Nanobody mutants against a phage XkdN-like family protein

The target is a phage XkdN-like family protein from Bacillota; the sequence shown may be one domain of it.

Target sequence: MSNAIELLLNANNESFERPSKIVEIPRLSKVLGKKFELKCKSLTMGKTNALRMQCANQKTGEVDIPKLQVKTLIEGVFEPEGGTFFFKNKDLHKKFQVPNAEEFMNKLLLSGEVDHLFEIITDLGEFNEDATEEIKN

Starting nanobody, the first template, numbered sequentially along the chain: QVQLVESGGGLVQAGGTLKLSCAASGSISHIASMAWYRQAPGKQRELVASILALNLLQYADSVKGRFTISKDNAENTLYLRMNSLKPEDTAVYYCKARILRGDTAYDYWGQGTQVTVSS

Predicted starting complex, target first:
Amino acid sequence: MSNAIELLLNANNESFERPSKIVEIPRLSKVLGKKFELKCKSLTMGKTNALRMQCANQKTGEVDIPKLQVKTLIEGVFEPEGGTFFFKNKDLHKKFQVPNAEEFMNKLLLSGEVDHLFEIITDLGEFNEDATEEIKN
Amino acid sequence: QVQLVESGGGLVQAGGTLKLSCAASGSISHIASMAWYRQAPGKQRELVASILALNLLQYADSVKGRFTISKDNAENTLYLRMNSLKPEDTAVYYCKARILRGDTAYDYWGQGTQVTVSS
Repeated sequence: MSNAIELLLNANNESFERPSKIVEIPRLSKVLGKKFELKCKSLTMGKTNALRMQCANQKTGEVDIPKLQVKTLIEGVFEPEGGTFFFKNKDLHKKFQVPNAEEFMNKLLLSGEVDHLFEIITDLGEFNEDATEEIKN
Repeated sequence: QVQLVESGGGLVQAGGTLKLSCAASGSISHIASMAWYRQAPGKQRELVASILALNLLQYADSVKGRFTISKDNAENTLYLRMNSLKPEDTAVYYCKARILRGDTAYDYWGQGTQVTVSS
């Protein structure tokens, strides 16, 4: 009975890792002379909701979109090898003489690159939900 | 390919209301955002309103409070309800969809619909 419960109990935990994608930043690849890639992971529903609440005006509900984009990338962008948050790397903050992840991101990326990475991260979460809709039919 | 077809434009008196529609068809999975732009004669095309990821809404200051963007995911149709129209809103209105194909985002545009607001 409860095939869903038994399926989950028997499943490999690696099957539940958040959807992710390796993304090249072509401008940085050109500047650095080697392929420059970042790993984008979807955010959990709980993290997404928490970040949206942090960026919303309490009275109007209006979301500060630039702030949300920054926070999303900080939580959703990783080094390609392993699980280390890319924008939280303190050695890079020292190298680029910036006080925090947001200022590092502002120094490293163009606004269009921030927009694009945000789109990738959010699509990874939305695409998985869209795929399950066809199964129900 | 992606096709965007706008409708609902026309001539309206100042203070009036119009509702624009943009029907999207073709290979329309992985839509990152949809938006309305407009271009008045002699001016650059400008953003009017957009729906971004997570259904985040943006409006140009000039239309905030008067225009409402929305979409119907089941019909893949984007809407713009325009209230309290002014002669300054006279323009060709364009629908835009930004779609992810692998690592690349592509912008698709409709051919536009004319909105004319008379005094």

Nothing here was measured in a lab: the structures are computed, and each effect was called from how favorably a structure prediction model rated the interface.

1. The first mutant carried a single swap in CDR3, A to S at position 105. In the template, A105 only grazed the target's H116 and E119. The mutant is predicted to bind far worse, and the template was kept. No reliable placement came out of the prediction, so the new serine's contacts can't be read. Serine is slightly larger and more polar than alanine, which may suit this close spot poorly, but contacts this light don't explain so large a loss.

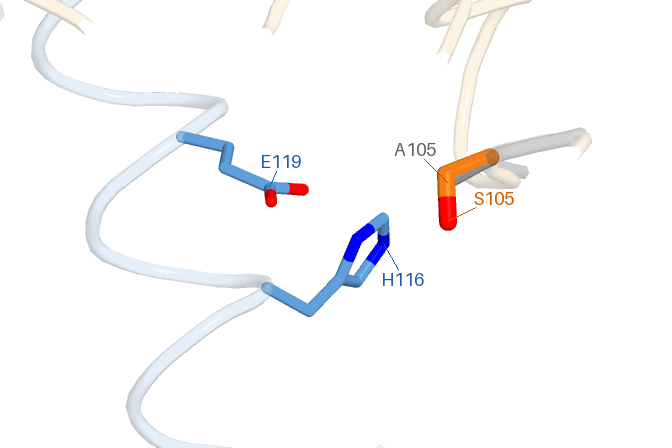
Close-up of A105S beside target residues H116 and E119, with the old side chain gray, the new one orange and the target blue. Dashes in these pictures mark polar contacts in a single prediction; only those that persist from model to model count as bonds in the text.

2. The next mutant combined three swaps: Q to A at position 58 in CDR2, and L to A at position 100 and D to G at position 103 in CDR3. Q58 lay against the target's I65, L100 sat over E119 and D123, and the backbone of D103 hydrogen-bonded to H116. Together the swaps are predicted to impair binding severely, and the template stayed. The nanobody could not be placed reliably. Two side chains that covered the target were cut back and a flexible glycine was added, so lost contact area is a likely cause, though the shares can't be separated.

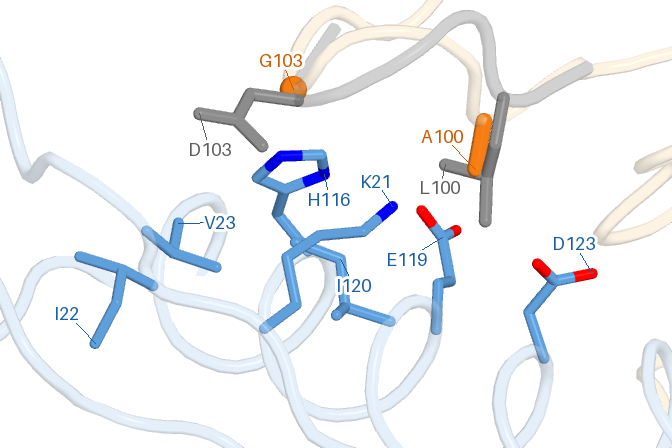
Close-up of L100A and D103G, laid onto the earlier design's pose, near target residues K21, I22, V23, H116, E119, I120 and D123.

3. Position 105 came up again, this time as A to G, which removes the methyl group that brushed H116 and E119. This mutant is expected to be a weaker binder, by a clear margin, so the template did not change. G105 still grazed H116 but no longer reached E119. Losing that small contact, along with glycine's extra flexibility, may account for the drop.

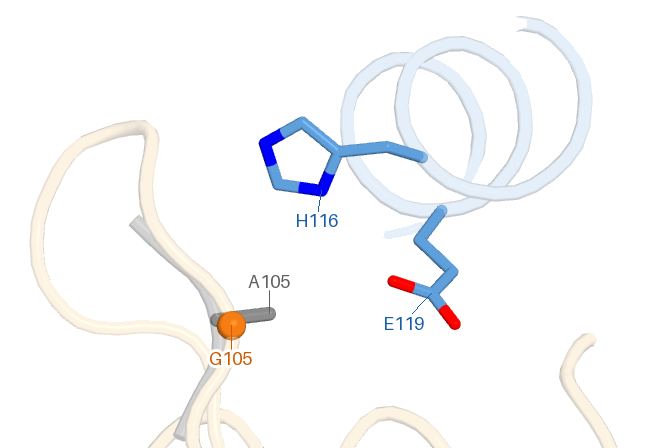
Close-up of A105G beside target residues H116 and E119.

4. In CDR2, L was changed to Q at position 54. L54 rested on the target's T48 and T122, while its backbone hydrogen-bonded to R52 and E126. Predicted affinity decreases sharply, and the template was retained. The mutant had no trustworthy placement. Glutamine is similar in length to leucine but polar, so the likely cost is greasy packing replaced by a side chain that must keep its amide satisfied.

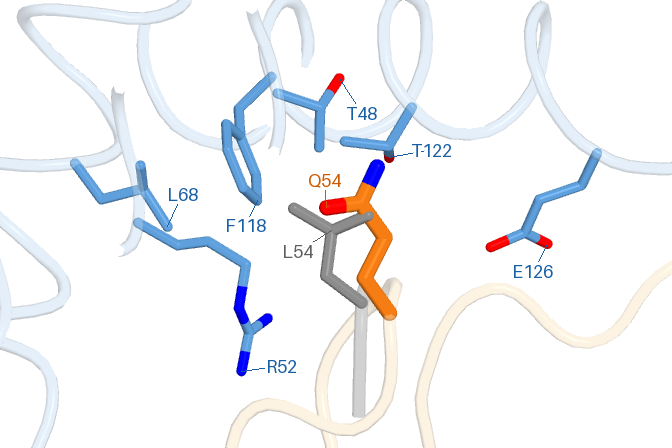
Close-up of L54Q among target residues T48, R52, L68, F118, T122 and E126.

5. Three loops changed at once: H to F at position 30 in CDR1, L to V at position 56 in CDR2, and D to L at position 103 in CDR3. H30 hydrogen-bonded to D123 and lay on D123 and F127; L56 filled a greasy patch of V63, I65, L68 and F118; the backbone of D103 hydrogen-bonded to H116. The mutant is predicted to bind much worse and was dropped. With no dependable pose, blame can't be assigned. Phenylalanine cannot make histidine's hydrogen bond to D123, which may be part of the loss.

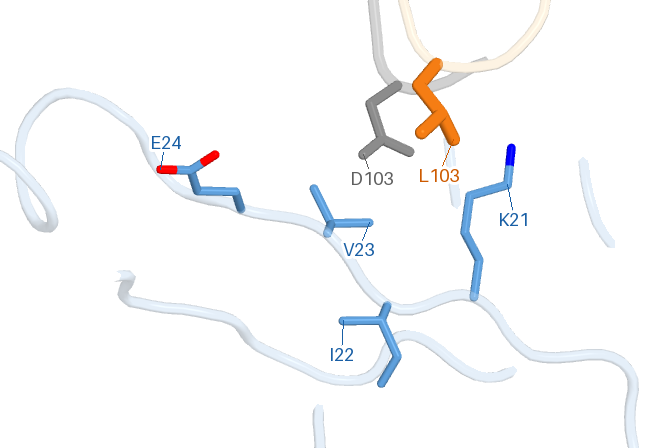
Close-up of D103L, laid onto the earlier design's pose, near target residues K21, I22, V23 and E24.

6. This mutant had A to E at position 53 and N to L at position 55, both in CDR2, plus L to N at position 100 in CDR3. A53 lay against T122, N55 just reached R52, and L100 covered E119 and D123. The trio is expected to reduce affinity greatly, and the template held. Again the complex was not modelled with confidence. One plausible factor is charge: E53 would enter a region of the target that already holds E119 and D123.

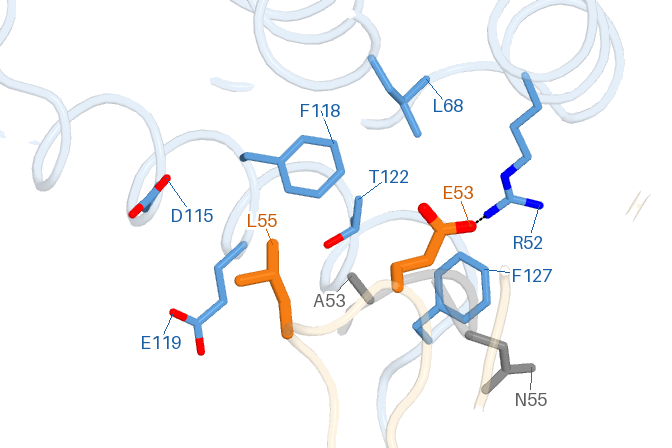
Close-up of A53E and N55L among target residues R52, L68, D115, F118, E119, T122 and F127.

7. Here the swaps were I to T at position 28 in CDR1, A to P at position 53 in CDR2, and A to G at position 105 in CDR3. I28 had no steady contact with the target, A53 touched T122, and A105 grazed H116 and E119. The combination is predicted to improve binding clearly, and it became the new template. P53 now lay on F118 and E119 as well as T122, T28 still touched nothing steadily, and G105 kept only a light contact with H116. The broader packing of proline is the visible gain, but no mutant isolates it. A105G alone had been predicted to weaken binding, so the benefit probably came from elsewhere in the set.

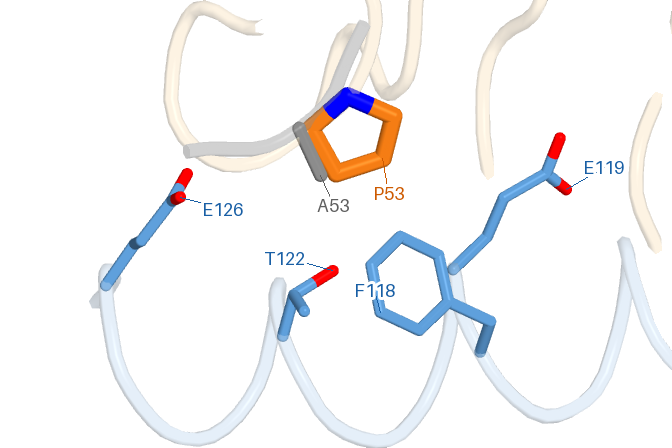
Close-up of A53P beside target residues F118, E119, T122 and E126.

8. On the new template, S was changed to Q at position 33 in CDR1. S33 made only slight contact with E119. The mutant is predicted to bind far worse, so the template was unchanged. Q33 had no steady contact of its own, and CDR3 suffered too: L100 came off I120 and D103 came off V23. The longer side chain probably crowded its surroundings and disturbed that loop.

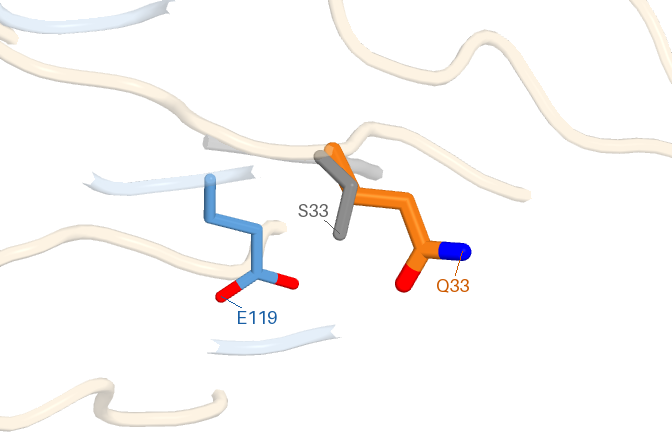
Close-up of S33Q beside target residue E119.

9. L was changed to Y at position 56, where the leucine packed against V63, I65 and L68. Binding is predicted to be badly impaired, and the template remained in place. No pose could be trusted. Tyrosine is bulkier than leucine and carries a polar hydroxyl, so it may not fit a patch that leucine filled well.

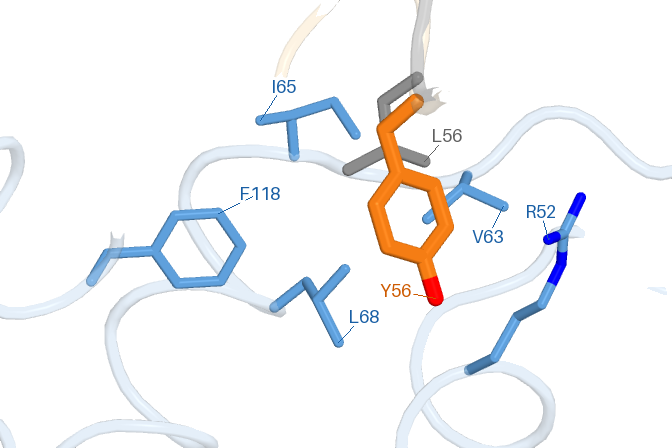
Close-up of L56Y among target residues R52, V63, I65, L68 and F118.

10. Two CDR2 leucines became valines, L to V at positions 56 and 57, and G became S at position 105. L56 packed on V63, I65 and L68, L57 just met I65, and G105 grazed H116. The mutant is expected to be a weaker binder, and the template was kept. V56 lost L68, V57 lost its light contact, P53 came off E119 and D103 left V23. There were gains: S105 hydrogen-bonded to E119, D103 formed a salt bridge with K21, and L54 reached L68 and F118. The shorter valines probably filled the greasy patch less well, and the new polar contacts did not make up for the losses.

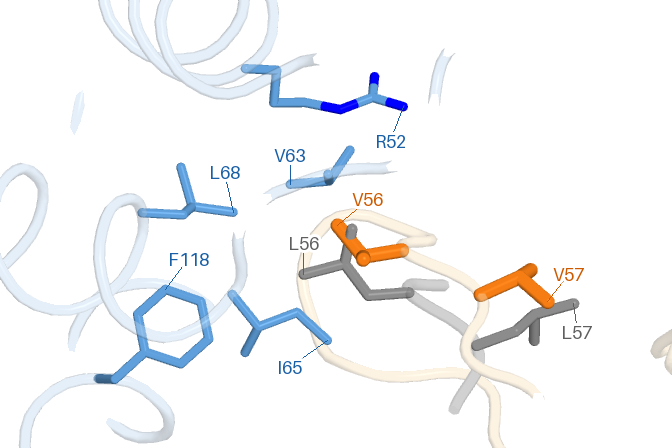
Close-up of L56V and L57V among target residues R52, V63, I65, L68 and F118.

11. L57, with its light touch on I65, was swapped for W. Predicted affinity decreases, and the template stood. W57 did find a partner, packing on I135, but the whole nanobody shifted on the target. A large aromatic ring here seems to gain its own contact at the expense of the overall fit.

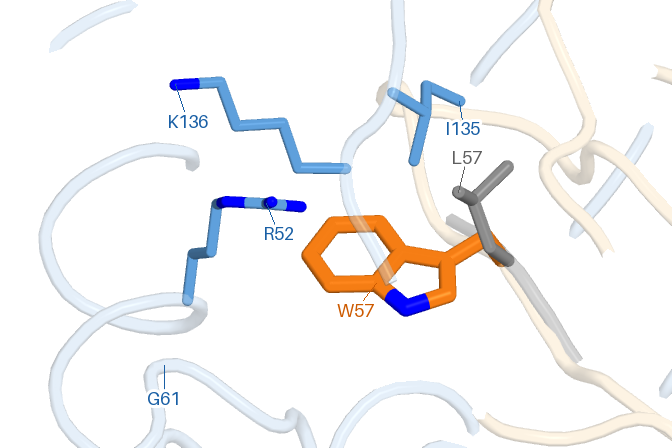
Close-up of L57W beside target residues R52, G61, I135 and K136.

12. This mutant had L to I at position 54, L to D at position 56, and G to V at position 102. L54 lay on T48 and T122 with a backbone hydrogen bond to R52; L56 packed on V63, I65 and L68; the backbone of G102 hydrogen-bonded to K21. The set is predicted to impair binding heavily, and the template was not replaced. The pose was unreliable. A charged aspartate facing a greasy patch is a likely contributor, though the other two swaps may also have cost something.

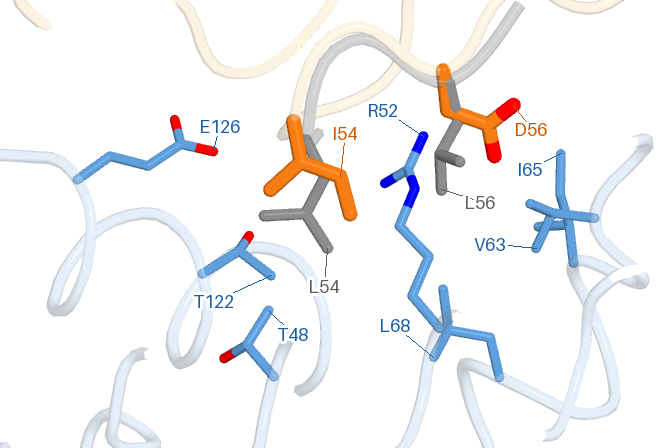
Close-up of L54I and L56D, laid onto the earlier design's pose, near target residues T48, R52, V63, I65, L68, T122 and E126.

13. One swap fell in each loop: H to Q at position 30, L to S at position 54, and R to K at position 98. H30 hydrogen-bonded to D123 and lay on D123 and F127, L54 covered T48 and T122, and R98 held E119 through a salt bridge. The mutant is expected to bind far worse, and the template was kept. It could not be placed with confidence. Lysine keeps the positive charge, so the small, polar serine in place of L54 is a more obvious suspect, but that is unproven.

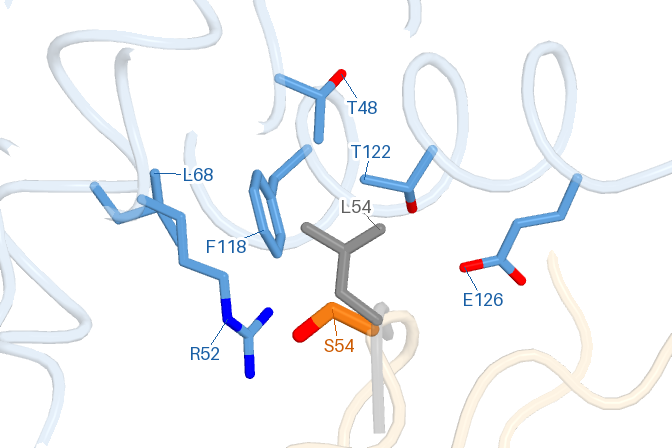
Close-up of L54S, laid onto the earlier design's pose, near target residues T48, R52, L68, F118, T122 and E126.

14. G was changed to L at position 105, where the glycine only grazed H116. The mutant is predicted to bind much worse, leaving the template as it was. L105 itself packed on H116 and E119, yet R98 and L100 both lost their packing on E119, and D103 lost V23. The bulky side chain most likely displaced its neighbors.

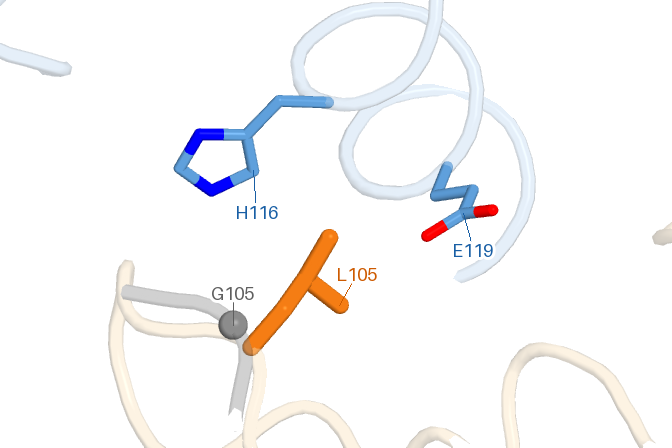
Close-up of G105L beside target residues H116 and E119.

15. T was changed to R at position 104 in CDR3, where the threonine made slight contact with H116. This swap is predicted to enhance affinity clearly, and the mutant became the template. R104 formed a salt bridge with the target's E24. Since this was the only change, the gain belongs to it, and the new pairing of opposite charges is the likely reason.

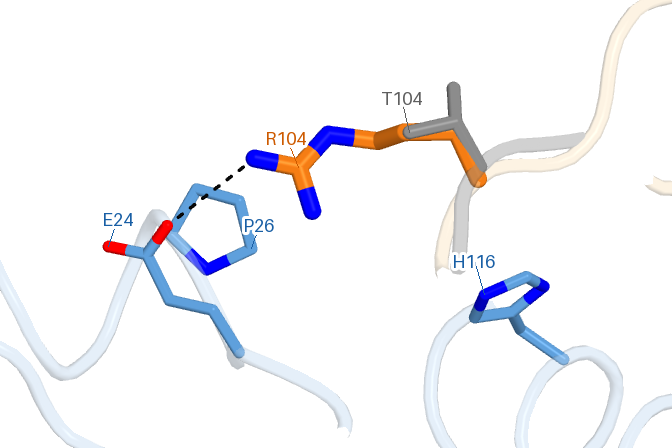
Close-up of T104R beside target residues E24, P26 and H116.

That last mutant is the best design overall, carrying I28T, A53P, T104R and A105G, and it is predicted to bind far better than the starting nanobody.

Final nanobody: QVQLVESGGGLVQAGGTLKLSCAASGSTSHIASMAWYRQAPGKQRELVASILPLNLLQYADSVKGRFTISKDNAENTLYLRMNSLKPEDTAVYYCKARILRGDRGYDYWGQGTQVTVSS

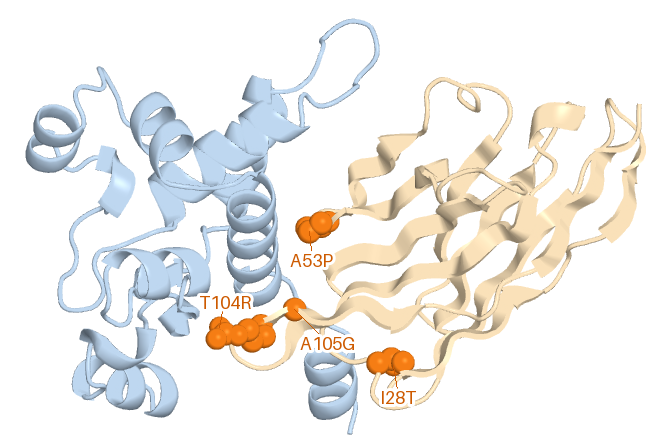
The whole final complex, with the target pale blue, the nanobody pale orange and the side chains that differ from the start shown as orange spheres.

What the predictions favor is a greasy CDR2 flanked by charged and polar contacts. L56 belongs on V63 and I65: tyrosine there was predicted to be much worse, and valine and aspartate appeared only in losing combinations. L54 should stay greasy, since glutamine alone was heavily penalized. Proline at 53 looks favorable for its packing on F118, E119 and T122, though it was never tested alone. Position 57 did not welcome tryptophan.

The target's acidic residues call for matching partners: R98 for E119, R104 for E24, and H30 for D123. Only R104 was isolated by a single swap. D103 and G102 hold the strand and H116 largely through their backbones, and both are best left alone, although their swaps were only tried in company.

Near E119 and H116, space is short. Position 33 should stay small, and 105 should be alanine or glycine: glycine was predicted to be worse in the starting design but is part of the best one, while leucine cost neighboring contacts and serine never appeared in an improved design. The main things to avoid are bulk at 33 and 105, and polar or charged side chains in place of the CDR2 leucines.